The target is a PH domain-containing protein from Marininema.

Target sequence: MPTTLEFDIKATKEQLFTHLESEEHVKKWFETLEKLQIESVMHDGAIRKGSPLTMEVRSGKVSQTFQGEVIAYRKPELFGIRLQLTHIIVDLFIEFINKKNGVQLQCDCEIGIPEGANQVRARLRSWQVKHLLYTRLKRLKSIAEKEKVSV

Starting minibinder sequence: DEEDERVFERFAELYKYYVLEPGDDAEELAVAMAAKNYFSKNPKMLDRFFELVVEVEAELEERERRRR

Folding the sequences together gives this model.
């Protein structure tokens, strides 16, 4: 079941896309992130579809490590990842669309529940993911707009 | 605010009990549904609830590791 979030942001696609590509940038709007490593599958070190990723997130007294991969990459318009979380698999797509006075960030979140997963816990984790996406992307909007002088 | 803390502690106690102890899936579902209804209206406590969920899952995994 897909969930779509939209944010109108007074920034450029290039600025916003930079905030998705590295641990240093992602940590600015995703404060509980402890590690983000995206491995290159190319000789030039570039990120592309198929690049493996590792994400480490702190939740209270516990840190969890998740494996995933880049499933879409078209700089500066589209970035997509698949994450294997506890009880669920999350496909996340972020797209930037030029608008009259800025850029619209569209985030599509598709959650799969693997066969045999605990349904109650999978639904709780899905709720957590959707909550995090909303609050963290709202923070990304705030940070990006502070970097750009309003016109 | 002190009442919010008491409500959270009651949910934490119930959630730990029904997840960590062998029990009825219906009660785990009921506690999860009640938590969703309550914490959707209190976003500040929602983050703490999700931290609890992750911590309980980690404890459950540790108990399962020890039994093997």

Every structure and outcome described here is a prediction from a structural model, and none has been verified by measurement.

## Trial 1: Glu28 and Glu55

The binder's Glu28 forms a salt bridge with the target's Arg121, and its Glu55 hydrogen-bonds to the backbone of target Lys61. What happens to binding with the substitutions Glu28 to Lys and Glu55 to His?

It probably deteriorates, so the starting design remains our reference, the best so far. Lys28 only grazes target Val120, and His55 hardly reaches target Val62. Both polar links are gone, and a positive charge now sits near an arginine; either substitution could explain the decline.

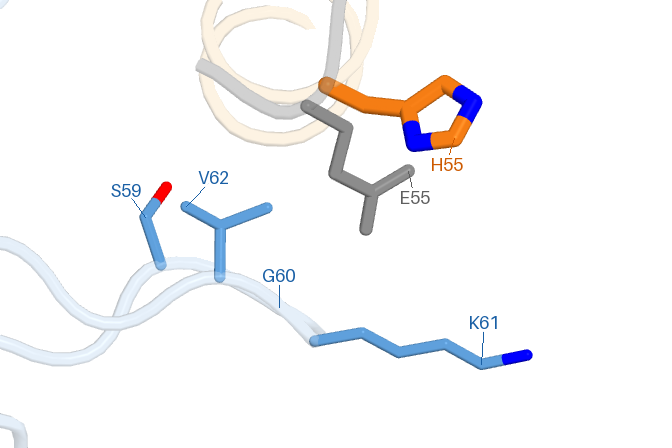
Glu55 to His beside target Lys61 and Val62, with the old side chain gray, the new one orange and target residues blue. Each close-up shows one of several predicted models, with close polar atoms joined by dashes; the text follows the consensus of the predictions, so the two can differ.

## Trial 2: Met33 and Ala58

Met33, in the binder's second helix, has no lasting contact with the target, while Ala58, in the third, rests against target Val62. Is a variant with Met33 to Arg and Ala58 to Val worth ordering?

Yes, predicted binding improves, and this becomes the reference. Arg33 finds no steady partner here, but Val58 reaches both Val62 and Gln64 of the target, and binder Glu57 gains a hydrogen bond to that glutamine. Valine's branched side chain may fill the space better, although neither substitution is tested alone.

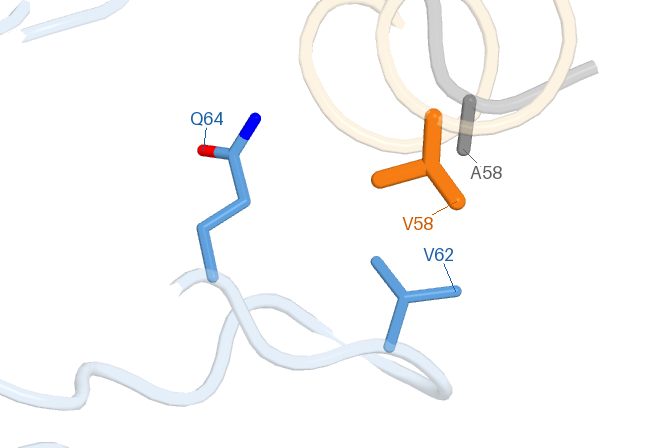
Ala58 to Val, with target Val62 and Gln64.

## Trial 3: Phe50

Phe50, in the binder's third helix, lies against the target's Trp127, Gln128 and His131. Would the Phe50 to Tyr variant bind better or worse than the reference?

Better, by prediction, and Tyr50 is carried forward. The ring keeps the same partners, while binder Asp25 and Glu28 gain contact with target Val120, and binder Leu29 with target Arg123. Other contacts lapse, and nothing clearly ties the gain to the added hydroxyl.

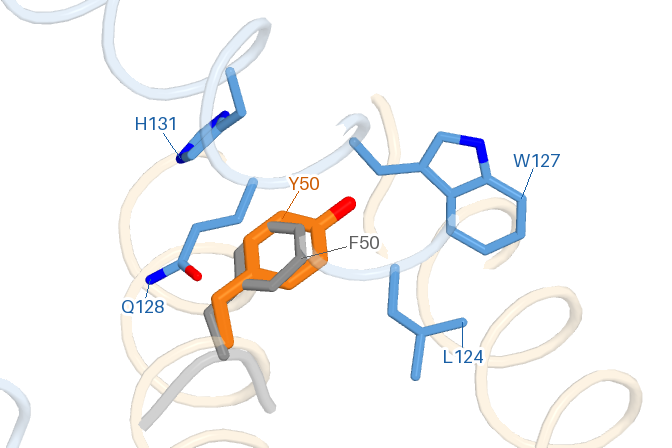
Phe50 to Tyr, with target Trp127, Gln128 and His131.

## Trial 4: Glu13 and Pro22

Neither Glu13 nor Pro22, both in the binder's first helix, stays in contact with the target. Would you expect Glu13 to Ser and Pro22 to Ala to destabilise the complex?

In fact it is likely stabilised, and both substitutions join the reference. The new residues also lack steady target partners, so contacts do not explain the result. Alanine restores the backbone amide hydrogen that proline lacks and might help the helix, but that is conjecture.

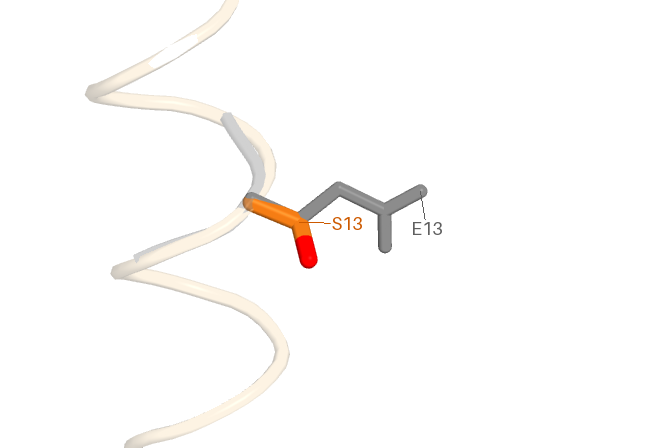
Glu13 to Ser, with no target residue near enough to draw.

## Trial 5: Arg33 and Val58

In the current reference, binder Arg33 leans on target Trp127, close to the like charge of target Arg123, and binder Val58 meets target Val62. After Arg33 to His and Val58 to Pro, does binding go down?

Yes, it is predicted to fall, and the reference stands. His33 keeps the tryptophan contact, but Pro58 scarcely reaches Val62. Proline may cost packing and disturb the third helix, outweighing any relief from charge repulsion, though histidine could share the blame.

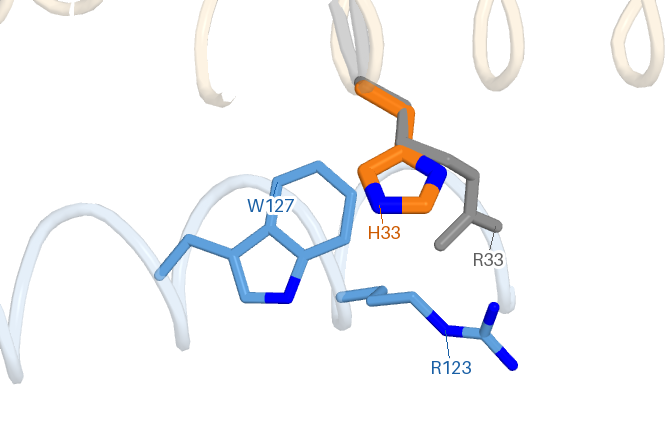
Arg33 to His, with target Arg123 and Trp127.

## Trial 6: Asp4

Asp4 sits early in the binder's first helix, without a regular partner on the target. What happens to binding when the binder carries Asp4 to Gly?

It probably stays level, and the reference is unchanged. Gly4 does not engage the target either. Glycine tends to loosen helices, but that presumably matters little so near the end of the chain.

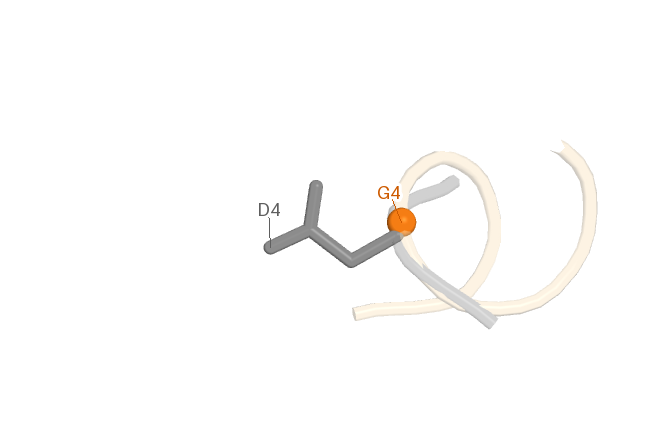
Asp4 to Gly, with no target residue within drawing range.

## Trial 7: Asp47 and Val53

On the binder's third helix, Asp47 hydrogen-bonds to target His131 and forms a salt bridge with target Arg136, while Val53 just brushes target Leu124. Suppose we order Asp47 to Trp with Val53 to Trp: should we expect better or worse binding?

Much worse; predicted binding drops sharply, and neither is kept. Trp47 contacts target Leu132, and Trp53 meets target Leu124 and Trp127. However, the aspartate's polar links vanish, and binder Tyr50 loses touch with Trp127. The bulky rings plausibly displace interactions worth more than those they add.

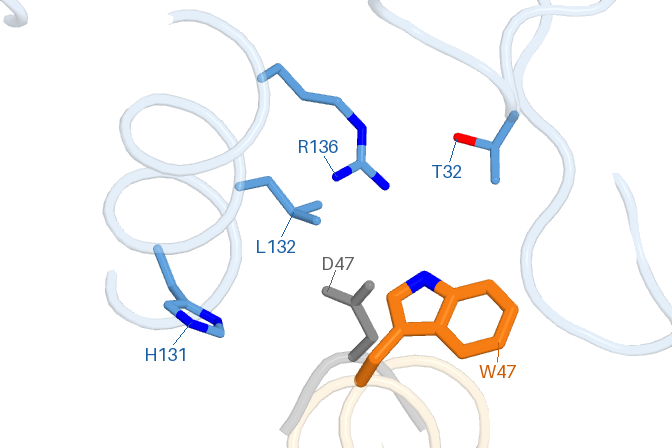
Asp47 to Trp, with target His131, Leu132 and Arg136.

## Trial 8: Glu28 and Leu46

Binder Glu28 lies along the target's Val120 and Arg121, pairing with the arginine's charge, and binder Leu46 touches target His131. Would a variant with Glu28 to Asp and Leu46 to Tyr bind better or worse than the reference?

Far worse, according to the model, so both are set aside. Asp28 keeps the salt bridge but loses the packing, and Tyr46 still meets His131. Glutamate's extra methylene may matter, or tyrosine may fit poorly; this trial cannot separate the two.

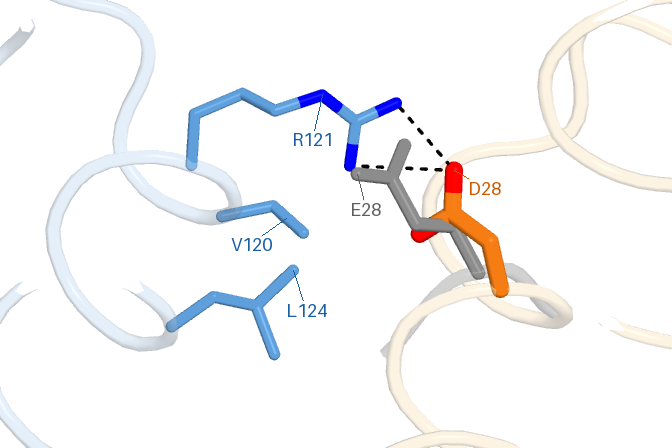
Glu28 to Asp, with target Val120, Arg121 and Leu124.

## Trial 9: Tyr50

Binder Tyr50 sits against the target's Trp127, Gln128 and His131. Would you expect the reversal, Tyr50 to Phe, to destabilise the complex?

No, its stability likely stays the same, and the reference keeps tyrosine. Phe50 touches the same residues. This tempers the third trial: the hydroxyl brings no evident advantage in this background, which suggests that the shared aromatic ring does most of the work.

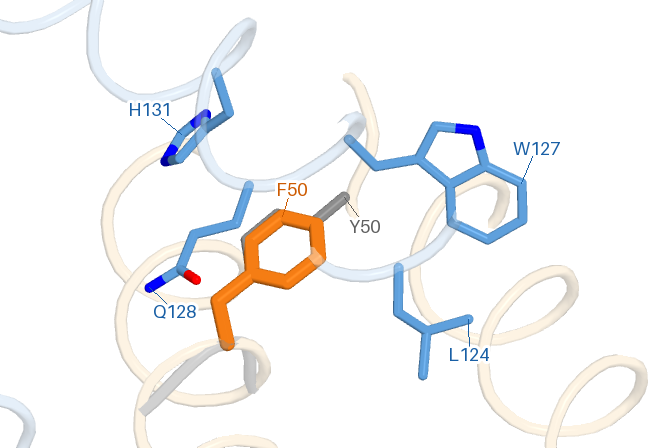
Tyr50 to Phe, with target Trp127, Gln128 and His131.

## Trial 10: Glu51

Binder Glu51 rests on the target's Ser59 and Gly60, where a strand runs into a loop. Does binding go down after Glu51 to Tyr?

No, it is expected to hold level, and Glu51 stays. Tyr51 covers the same residues. Since a neutral ring serves about as well as an acid, this contact appears not to depend on charge.

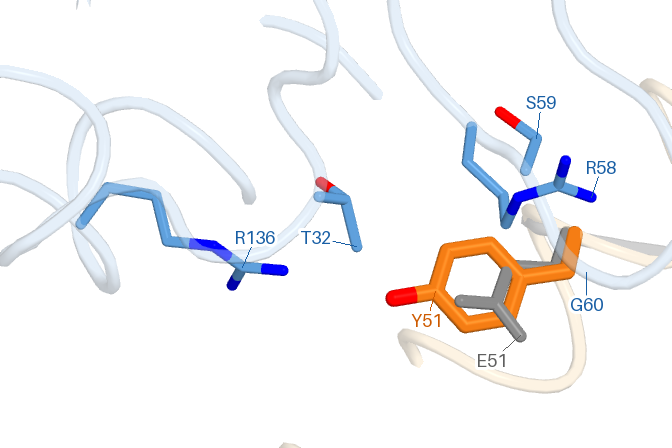
Glu51 to Tyr, with target Arg58, Ser59 and Gly60.

## Trial 11: Leu46 and Tyr50

The binder's Leu46 and Tyr50 both press against target His131, and the tyrosine also meets target Trp127 and Gln128. What happens to binding with Leu46 to Ala and Tyr50 to Asn?

It probably deteriorates a great deal, and the pair is discarded. Ala46 hardly reaches His131. Asn50 keeps contact with Gln128 and adds a backbone hydrogen bond there, but loses Trp127 and His131. Shrinking both side chains likely leaves these target rings poorly covered, a loss the hydrogen bond cannot repay.

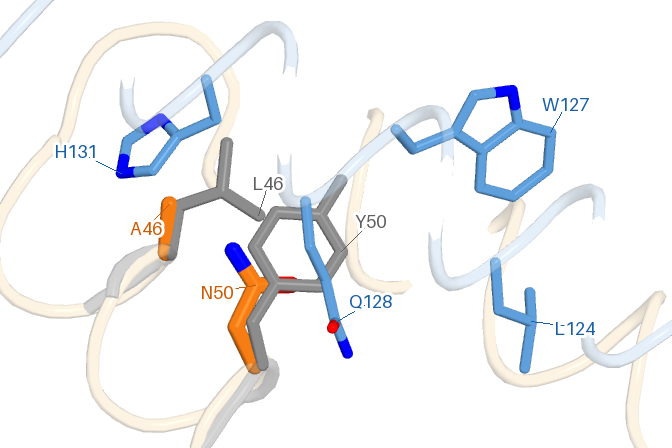
Tyr50 to Asn and Leu46 to Ala, with target Trp127, Gln128 and His131.

## Trial 12: Ala32 and Pro43

Ala32, in the binder's second helix, fits against target Leu124, and Pro43, in the third, skims target His131 and Thr135. If we order Ala32 to Ile with Pro43 to Arg, do we get a better or worse binder?

A far worse one by prediction, so the reference holds. Ile32 touches target Leu124 and Trp127, and Arg43 reaches target Tyr134 and Thr135. Meanwhile binder Tyr15 leaves Leu124, and binder Glu28 loses its packing against target Arg121. Isoleucine may crowd a snug site, or removing proline may alter the start of the third helix.

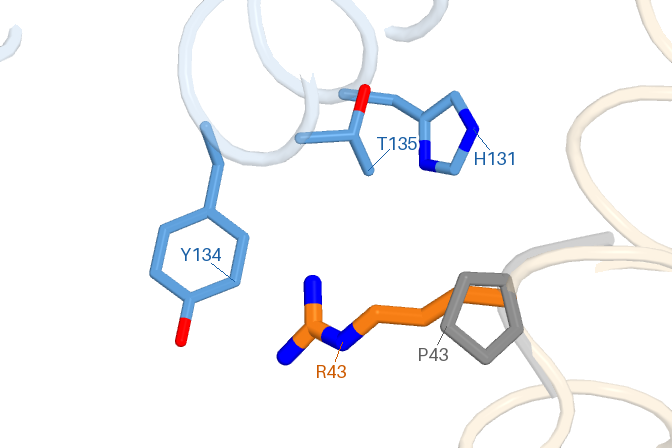
Pro43 to Arg, with target His131, Tyr134 and Thr135.

## Trial 13: Glu51 and Glu57

Binder Glu51 contacts target Ser59 and Gly60. Binder Glu57 touches the target's Thr86, hydrogen-bonds to its His87 and forms a salt bridge with its Arg125. Would Glu51 to Asp with Glu57 to Pro bind better or worse than the reference?

Neither; modelled binding is about the same, and the pair is not adopted. Asp51 keeps its neighbours and adds a hydrogen bond to the Gly60 backbone, while Pro57 trades the glutamate's contacts for packing against target Arg121. Either gains offset losses, or Glu57's polar links contribute less than they seem to.

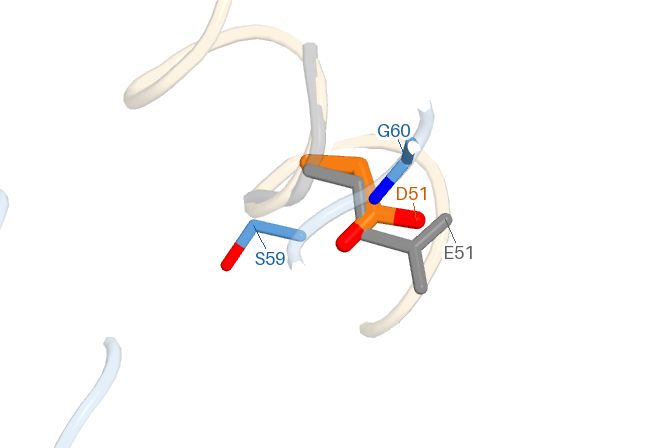
Glu51 to Asp, with target Ser59 and Gly60.

## Trial 14: Val19 and Glu51

Val19, in the binder's first helix, only grazes target Arg121, and binder Glu51 lies on target Ser59 and Gly60. Would you expect Val19 to Ala and Glu51 to Asp to destabilise the complex?

No, stability is likely unchanged, as is the reference. Ala19 remains marginal, and Asp51 again bonds to the Gly60 backbone. Along the binder's second helix, Leu29 replaces Ala32 against target Leu124, and Glu28 loses packing. The aspartate's bond has now appeared twice without a net gain, so its value may be small.

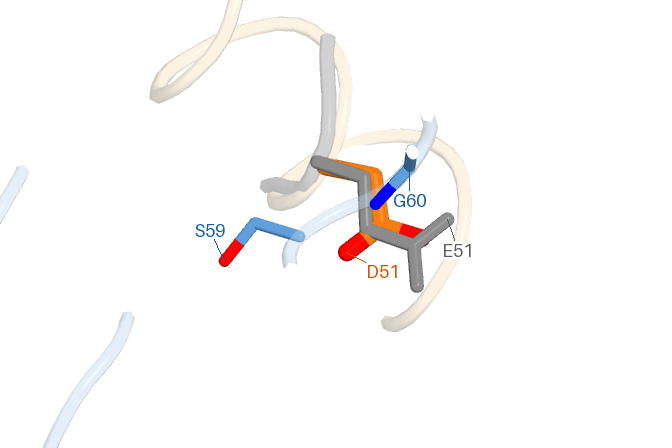
Glu51 to Asp, beside the target's Ser59 and Gly60.

## Trial 15: Leu46

Binder Leu46 rests against target His131. After Leu46 to Glu, does binding fall?

No, it is predicted to stay level, and leucine is retained. Glu46 still lies against the histidine, perhaps through its methylene groups. A hydrophobic residue therefore seems optional here. Medium size may matter more, though tyrosine and alanine appear only alongside other substitutions.

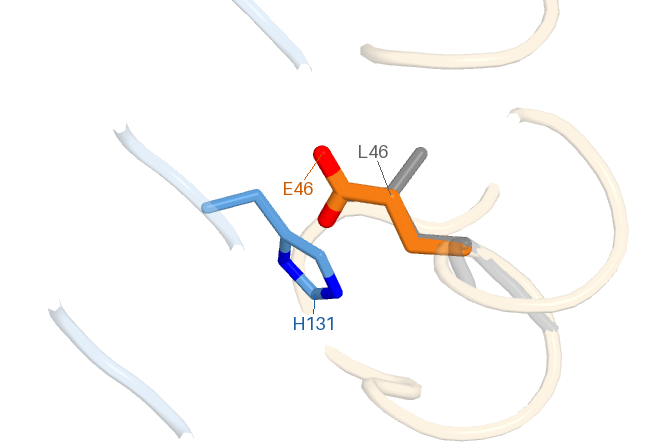
Leu46 to Glu, with target His131.

## Trial 16: Glu57

Binder Glu57 touches target Thr86, with a hydrogen bond to target His87 and a salt bridge to target Arg125. What happens to binding with Glu57 to Asp?

It probably stays level, leaving the reference in place. Asp57 preserves both polar links and rests on His87 instead of Thr86. Together with the proline variant, this suggests a tolerant position.

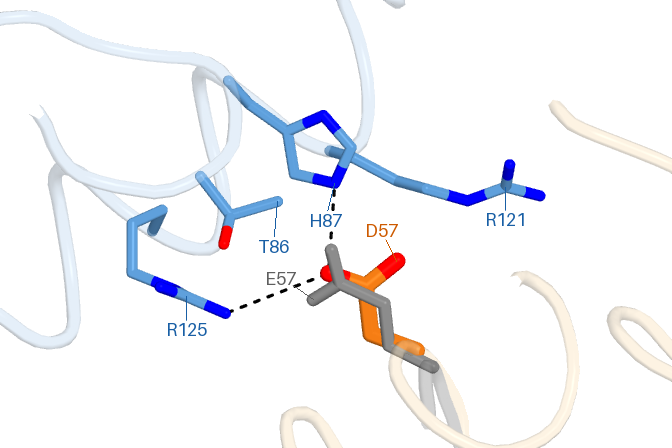
Glu57 to Asp, with target Thr86, His87 and Arg125.

## What the target wants

The best design overall comes from trial 4 and carries Glu13 to Ser, Pro22 to Ala, Met33 to Arg, Phe50 to Tyr and Ala58 to Val. It is predicted to bind far better than the start, with a confidently modelled interface.

Final sequence: DEEDERVFERFASLYKYYVLEAGDDAEELAVARAAKNYFSKNPKMLDRFYELVVEVEVELEERERRRR

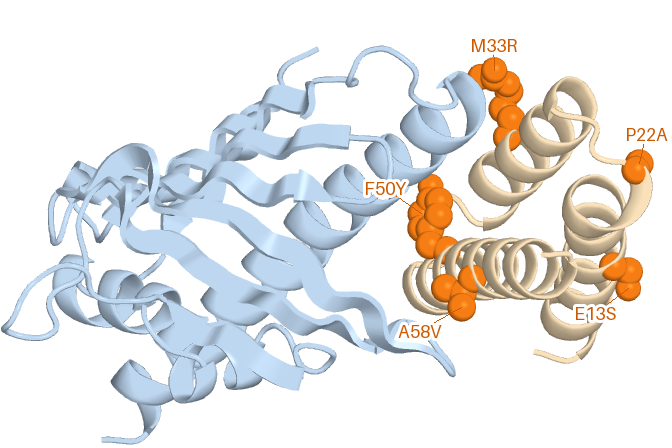
The whole final complex, with the target pale blue, the binder pale orange and side chains that differ from the start as orange spheres.

The predictions favor a binder that fits closely along the target helix running from Val120 to Arg136. That means an aromatic ring, Tyr or Phe, at binder position 50 against target Trp127, Gln128 and His131, and a medium-sized side chain at 46. They also favor binder Glu28 and Asp47 facing target Arg121 and Arg136, a small residue at 32 against target Leu124, and valine at 58 against target Val62. Most of these preferences are inferred from paired substitutions.

Binder positions 4, 51 and 57 appear to accept change without improving. The predictions argue against reversing the charge or shortening the side chain at 28, adding bulk at 32, 47 or 53, placing proline at 58, and shrinking 46 and 50 together.